Designing a helical minibinder against a cytoplasmic protein

The site on this target, a cytoplasmic protein, poses a problem of mixed chemistry. Its helices display leucines and tyrosines among acidic and basic side chains, so a binder has to cover greasy surface while accommodating charges of both signs close by.

Target sequence: MSLFLKKTQNFARMSLMKTFYDVQQFLKRFGIIVYMGKRLYDIELMKLELSRIYDAGLMDKLDYLEAEAVLRREHKVELDYIEKNGEKN

Starting design, a 92-residue minibinder: GLSEEEREVKRLLIELYRDGSEKEREALLAVLKKMTPAQRRKIWRAVKKEMKEEMESGGLSEEERKEFEEEFKEIRALFKKFREELGEEDDD

A model of the two together, with the target as the first chain:
Amino acid sequence: MSLFLKKTQNFARMSLMKTFYDVQQFLKRFGIIVYMGKRLYDIELMKLELSRIYDAGLMDKLDYLEAEAVLRREHKVELDYIEKNGEKN
Amino acid sequence: GLSEEEREVKRLLIELYRDGSEKEREALLAVLKKMTPAQRRKIWRAVKKEMKEEMESGGLSEEERKEFEEEFKEIRALFKKFREELGEEDDD
């Protein structure tokens, strides 16, 4: 069995994604580094890129669900923070 | 207890009942289709236990308790819909 097949299998598999950092590292494996200068914009772009990877069949359903849940929670936290503090990101 | 995968599905069910997109709900249904009826029953029992423990933890205002009851009703409705699509009988 070739090392290429083992690498290909691992490429599509992710460990459980629980934090914003985990999602950042996942996207980085696809060459995607999100830095818009504002956390809210970073989160929104990450959600878009995640959806594109999922639609392309490049991540399994459970990984997609976990990553999207992380980004949803981070998005809500950031919106609440901005609203309460009047701060622009 | 629950396997890692079963725990994740439980957590997702609790988090997606209200705000989950159609795409997310379809993905979750597909994950549930690969599980056995016994696994799905374990997950549902774990959801019920968690919600009951949250409501009985004490210190909840009347408004908080009503919110949890509404959330549980919504989670129950979502799970019932999944079971109907899988051809299973209601057992809650």
């Amino acid at each position: 069995m070739s090392l290429f097949l083992k690498k290909t299998q691992n490429f599509a598999r992710m460990s459980l994604m629980k934090t914003f950092y985990d999602v950042q590292q996942f996207l980085k494996r696809f060459g995607i580094i999100v830095y818009m200068g504002k956390r809210l914009y970073d989160i929104e772009l990450m959600k878009l890129e995640l959806s594109r990877i999922y639609d392309a069949g490049l991540m399994d359903k459970l990984d997609y669900l976990e990553a999207e849940a992380v980004l949803r929670r981070e998005h809500k936290v950031e919106l609440d923070y901005i609203e309460k503090n009047g701060e622009k990101n | 207890g629950l396997s890692e995968e079963e725990r994740e599905v439980k957590r997702l069910l609790i988090e997606l009942y209200r705000d989950g997109s159609e795409k997310e709900r379809e993905a979750l249904l597909a994950v549930l289709k690969k599980m056995t009826p016994a696994q799905r029953r374990k997950i549902w029992r774990a959801v019920k236990k968690e919600m009951k423990e949250e409501m009985e933890s004490g210190g909840l205002s009347e408004e908080e308790r009503k919110e949890f009851e509404e959330e549980f009703k919504e989670i129950r409705a979502l799970f019932k819909k999944f079971r109907e699509e899988l051809g299973e009988e209601d057992d809650d």

The structures here are models, and every effect on binding is a prediction drawn from them rather than a measurement. All swaps are in the binder, which meets the target through its first two helices. Each mutant is built on and compared with the working design, the best one so far.

The first mutant is E24→Q, in helix 2. The glutamate lies against the target's Y64, L65 and E68 and forms a salt bridge with R72, though it shares E68's charge. The swap is predicted to impair binding. Glutamine hydrogen-bonds to E68 and R72 but gives up the salt bridge and the L65 contact, which are probably worth more than relief from the repulsion.

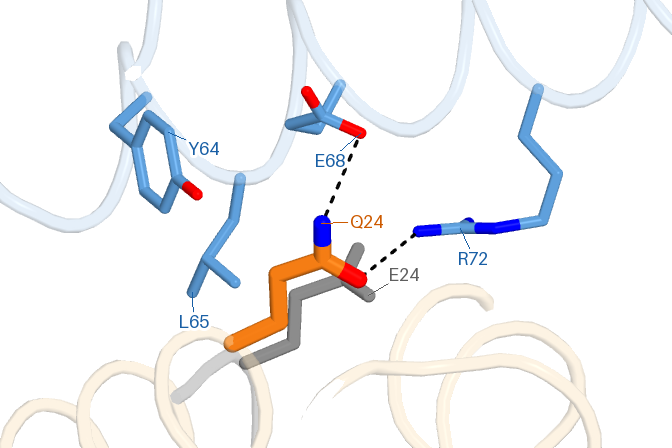
E24→Q beside target Y64, L65, E68 and R72, with the old side chain gray, the new one orange and target residues blue. Dashes in these pictures mark polar contacts in a single prediction; the text goes by what most predictions agree on, which may be fewer bonds.

G20→D changes the loop between helices 1 and 2, where the glycine only grazes the target's R72. Predicted affinity is much lower, and the model finds no reliable binding mode. An acid near an arginine looks attractive, but this turn may need backbone angles that glycine adopts most easily.

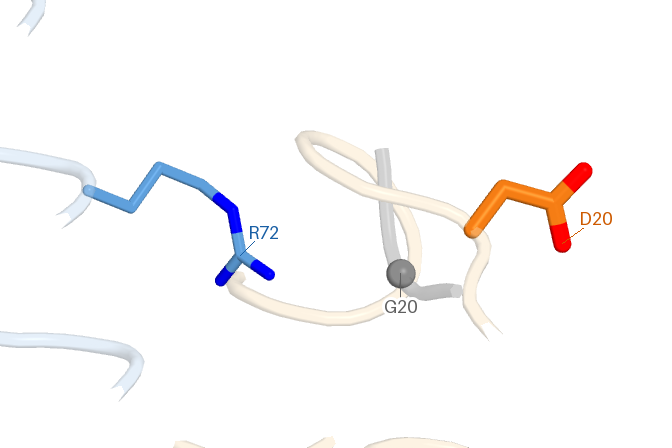
G20→D near target R72, overlaid on the earlier pose.

K23→F replaces a helix 2 lysine that hydrogen-bonds to the target's S51, pairs with D55 and rests on Y54 and Y64. It is predicted to be severely damaging, leaving no dependable pose. The ring cannot make those polar contacts, and its rigid bulk may fit poorly where a flexible chain lay.

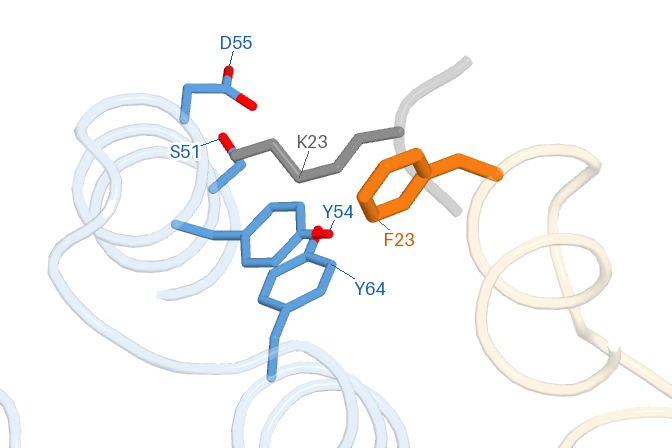
K23→F with target S51, Y54, D55 and Y64.

The next mutant combines E15→P and A27→K. E15, in helix 1, forms a salt bridge with the target's R73, while A27, in helix 2, sits against K61 and L65. The pair is predicted to impair binding greatly, and no convincing complex emerges. Either swap could be responsible: proline disrupts helices, and lysine would bring a positive charge up to the target's K61.

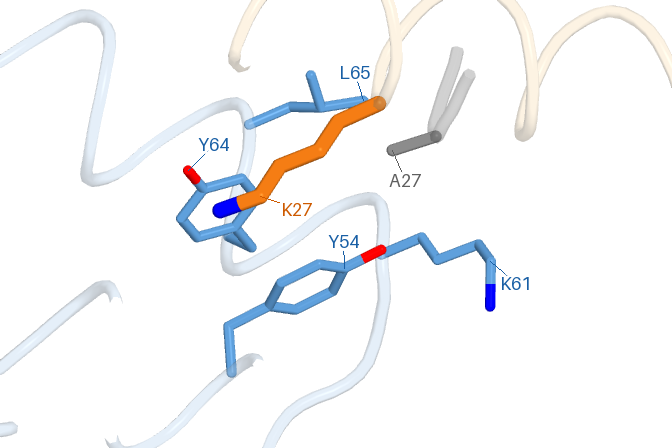
A27→K overlaid on the earlier pose, with target Y54, K61, Y64 and L65.

K23→T and E24→W alter the neighbors that pair with the target's D55 and R72, respectively. Together they are predicted to be strongly deleterious, with the binder's placement left uncertain. Both salt bridges become impossible, and tryptophan may crowd the interface, but the effects cannot be separated.

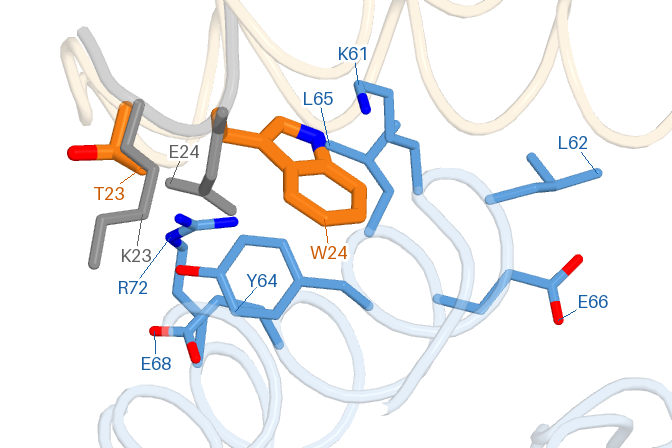
E24→W and K23→T overlaid on the earlier pose, with target K61, L62, Y64, L65, E66, E68 and R72.

A27→I enlarges the alanine that touches the target's K61 and L65. This swap is predicted to improve binding, and the mutant becomes the working design. Isoleucine keeps those partners and also reaches Y54 and Y64, apparently filling a hydrophobic space that a methyl group leaves open. Elsewhere, binder L12, L16 and V31 gain contacts with target E66, A69 and K61, respectively, suggesting a snugger fit overall.

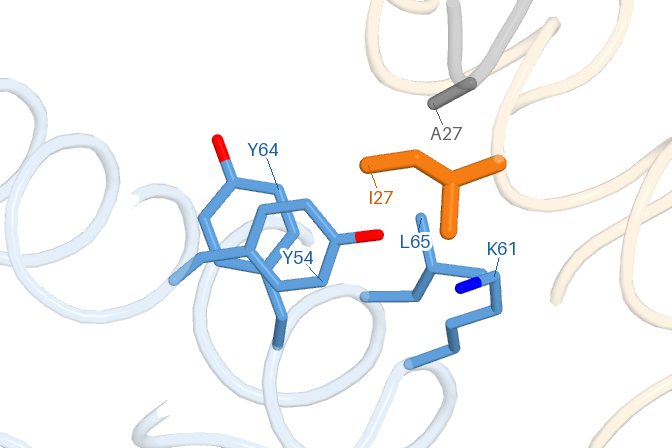
A27→I among target Y54, K61, Y64 and L65.

K34→E reverses the charge of a helix 2 lysine that lies near the target's K61. The change is predicted to be neutral and is not kept. The glutamate hardly reaches K61, and binder L12 loses its contact with E66. Position 34 may be too peripheral for its charge to matter much.

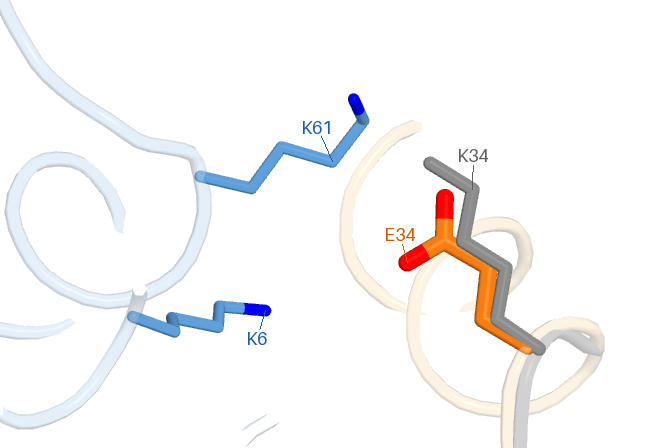
K34→E with target K6 and K61, the old binder overlaid on the new pose.

E50→V falls in helix 3, at a residue with no lasting target contact. Predicted affinity is far lower. Valine makes no lasting contact either, yet the binder shifts and its L16 leaves the target's A69. The contacts do not explain a loss this large, although valine's poor helix propensity could play a part.

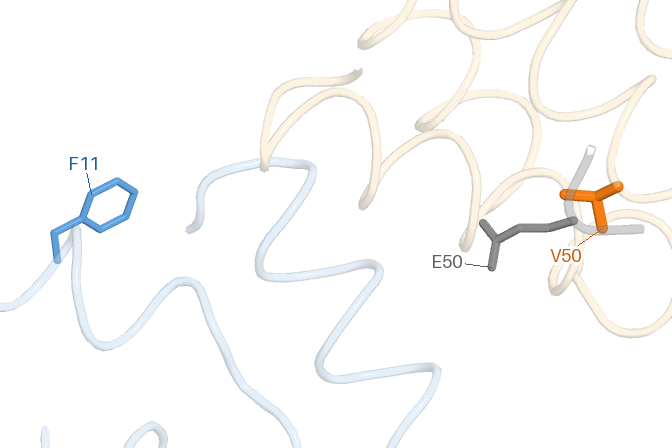
E50→V, with target F11 drawn.

R11→V, L12→Q and A30→W come together. In helix 1, R11 brushes the target's E66 and L12 lies on L65 and E66; in helix 2, A30 touches K61. The combination is predicted to be very damaging. The binder shifts, with V11 grazing the target's R73, Q12 keeping L65 and hydrogen-bonding to R72, and W30 meeting K61 and L62. Binder E8 and E15 find new salt bridges, but E5, L16 and D19 lose contacts. The new polar pairings may be poor compensation for disturbed packing, though no single swap can be blamed.

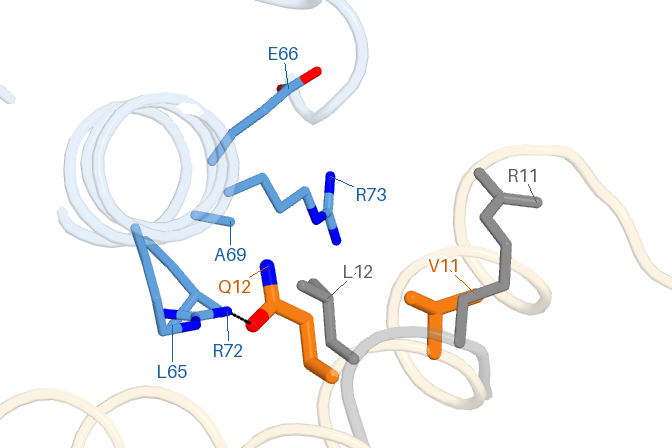
L12→Q and R11→V with target L65, E66, A69, R72 and R73, the old binder overlaid on the new pose.

Another mutant carries V9→I, L12→M and E50→Y. V9 skims the target's L62, L12 covers L65 and E66, and E50 is off the interface. Binding is predicted to be greatly impaired, and the model settles on no trustworthy arrangement. The helix 1 swaps are chemically mild, so either that face is sensitive to shape or position 50 again matters indirectly.

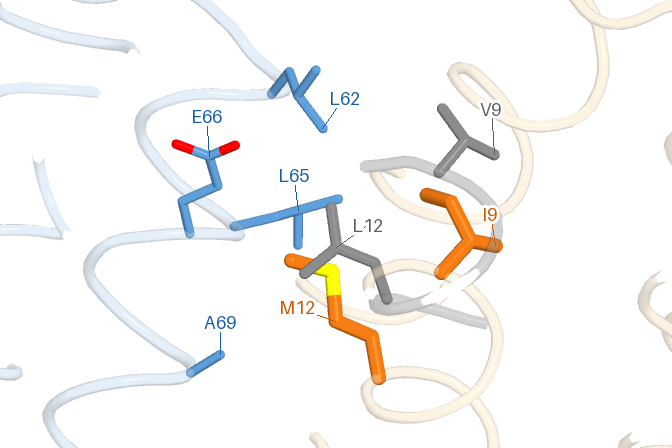
L12→M and V9→I with target L62, L65, E66 and A69.

L29→K and A30→E are adjacent in helix 2, where L29 has no persistent partner and A30 rests on the target's K61. The pair is predicted to be beneficial and joins I27 in the working design. E30 keeps the packing against K61 and adds a salt bridge to it, while K29 stays clear of the target. That bridge is the likeliest source of the gain, although neither swap is tested alone. The gain comes despite binder L16 losing A69 and D19 losing a backbone hydrogen bond to R72.

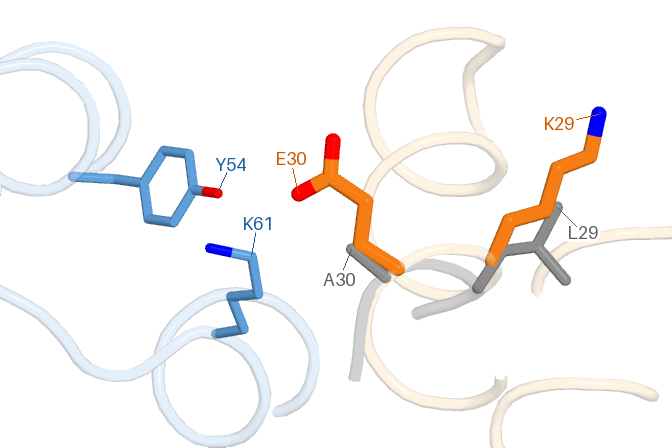
A30→E and L29→K with target Y54 and K61.

E8→L is accompanied by E50→Q and R76→K. E8, in helix 1, presses against the target's like-charged E66, while binder E50 and R76 make no sustained contact. Predicted affinity is lower. Leucine removes the repulsion and touches both L62 and E66, and the other two positions remain off the interface. A hydrocarbon may be a poor partner for this acidic edge, but the distant swaps could also be responsible.

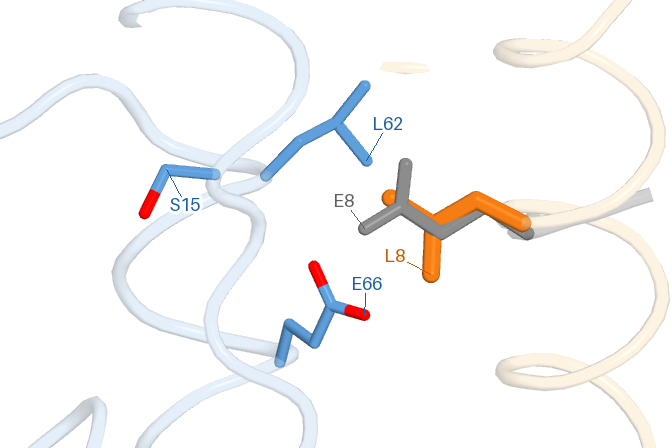
E8→L with target S15, L62 and E66.

E8→L appears again, now with E24→N and I27→T. Besides the glutamate next to the target's E66, this changes E24, the partner of R72, and I27, which nestles among Y54, K61, Y64 and L65. The set is predicted to be highly deleterious and yields no credible pose. Asparagine is short and uncharged, and threonine is smaller and more polar than isoleucine, so helix 2 plausibly loses both a salt bridge and its hydrophobic grip.

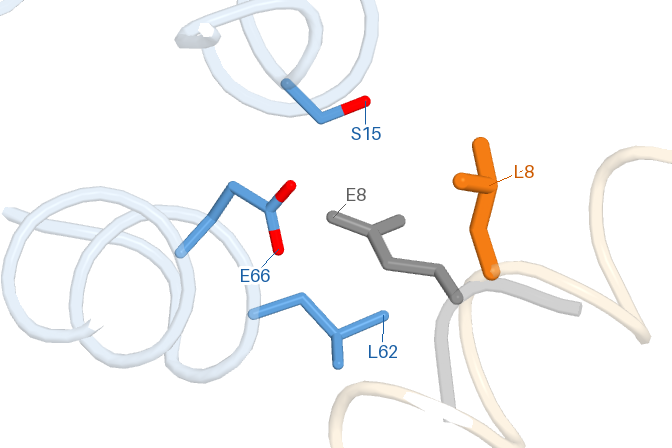
E8→L overlaid on the earlier pose, with target S15, L62 and E66.

E8→R is tried with E50→Q and L86→D. Of the old residues, only E8 steadily touches the target, at E66; L86 lies away in helix 4. The mutant is predicted to be advantageous, and all three swaps pass into the working design. R8 lies along the target's L62 and E66 and forms salt bridges with D63 and E66, while binder V9 gains packing on L62. Turning repulsion into attraction is the natural explanation. Q50 and D86 make no stable contacts, but indirect contributions cannot be excluded.

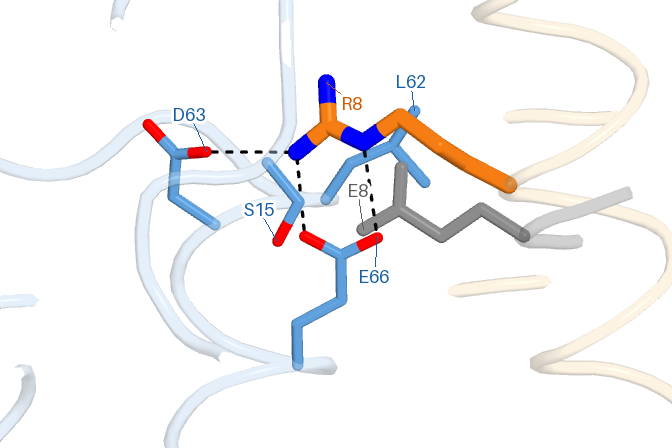
E8→R with target S15, L62, D63 and E66.

V9→F and L16→F put aromatic rings on helix 1, where V9 touches the target's L62 and L16 touches L65. They are predicted to impair binding. F9 stays on L62, F16 spreads across L65, E68, A69 and R72, and a few contacts appear elsewhere. However, the salt bridges from binder E15 to R72 and from D19 to K76 disappear. The rings may gain surface at the cost of those charge pairs.

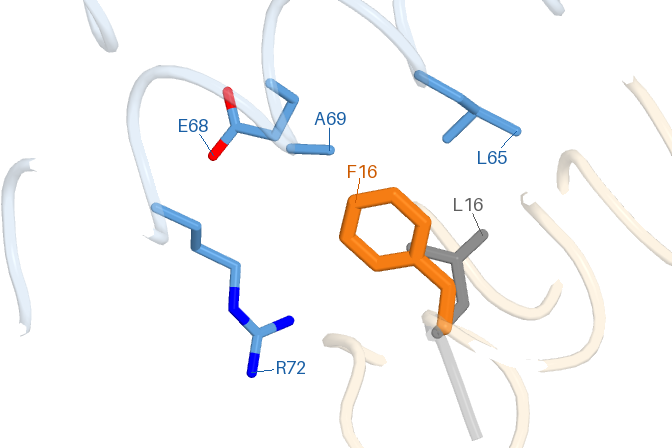
L16→F with target L65, E68, A69 and R72.

V9→A and K23→S shorten the valine on the target's L62 and the lysine that bonds to S51 and D55. The pair is predicted to be tolerated, with affinity about unchanged, and is not carried forward. Neither new residue holds a target contact, so these interactions appear dispensable in this design. That suggests the earlier trouble with phenylalanine at 23 owes more to its bulk than to the missing lysine.

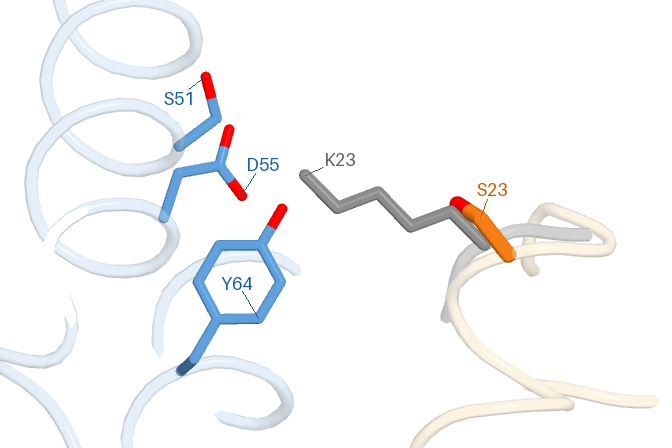
K23→S with target S51, D55 and Y64.

L12→R, L28→Q and E30→Q change two leucines that cover the target's L65 and the glutamate paired with K61. Predicted affinity is drastically lower, with no well-defined complex. Polar groups arriving at L65 from both helices probably spoil its burial, and the charge pair with K61 is removed as well, so the damage cannot be apportioned.

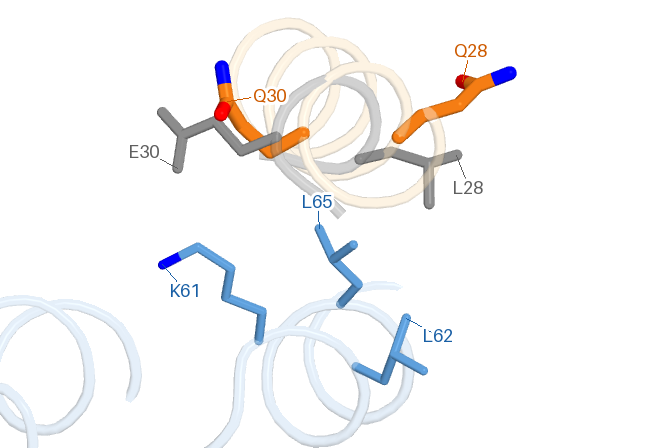
L28→Q and E30→Q overlaid on the earlier pose, with target K61, L62 and L65.

R8→K, D19→I and E30→Y replace residues that form salt bridges with the target: R8 with D63 and E66, D19 at the end of helix 1 with K76, and E30 with K61. The mutant is predicted to be heavily damaging. K8 merely touches E66, I19 makes a backbone hydrogen bond to R72, and Y30 leans on K61. All those bridges are gone, as is the one from binder E15 to R72. Their combined loss probably outweighs the packing that binder L16 and K23 gain on A69 and Y64.

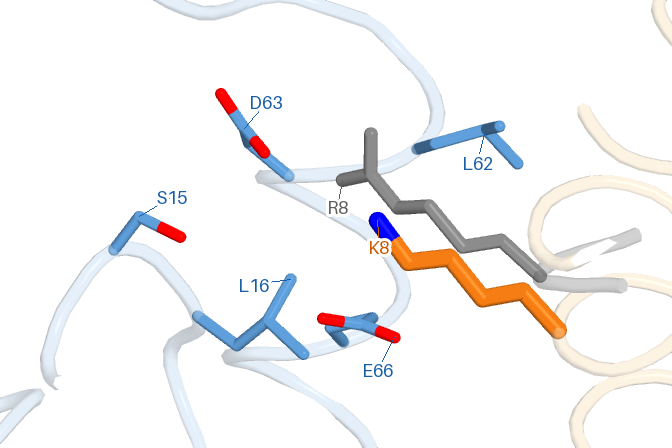
R8→K with target S15, L16, L62, D63 and E66.

The best design overall carries E8→R, A27→I, L29→K, A30→E, E50→Q and L86→D. Its predicted affinity is far higher than that of the starting design, and its interface is modeled with confidence.

Final design: GLSEEERRVKRLLIELYRDGSEKEREILKEVLKKMTPAQRRKIWRAVKKQMKEEMESGGLSEEERKEFEEEFKEIRALFKKFREEDGEEDDD

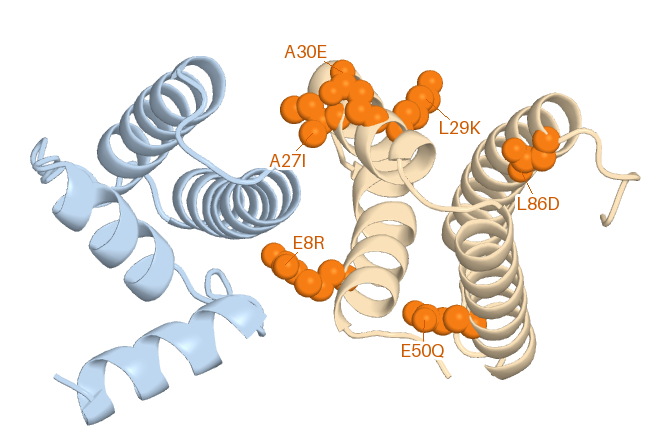
The final complex, with the target pale blue, the binder pale orange and side chains that differ from the start as orange spheres.

The predictions favor an aliphatic center over the target's L65, supplied by binder L12, L16, I27 and L28, with V31 against K61 and L62. The clearest evidence is for isoleucine at 27, which also reaches the target's Y54 and Y64 and is the only swap predicted to improve binding on its own.

Around that center, the predictions favor matched charges: arginine at binder position 8 for the target's D63 and E66, glutamate at 30 for K61, glutamate at 24 for R72, and acids at 15 and 19 for R72, R73 and K76. Apart from position 24, these preferences rest on combined swaps and modeled contacts. Binder positions 9 and 23 appear to accept small residues, and 34 accepts either charge.

The models argue against polar replacements in the center, aromatic rings at binder positions 9, 16 or 23, and trading salt bridges for extra surface, though several of those changes are seen only in combination. They also favor keeping glycine at 20 and avoiding valine at 50, where a swap that makes no steady target contact still carries a large predicted cost.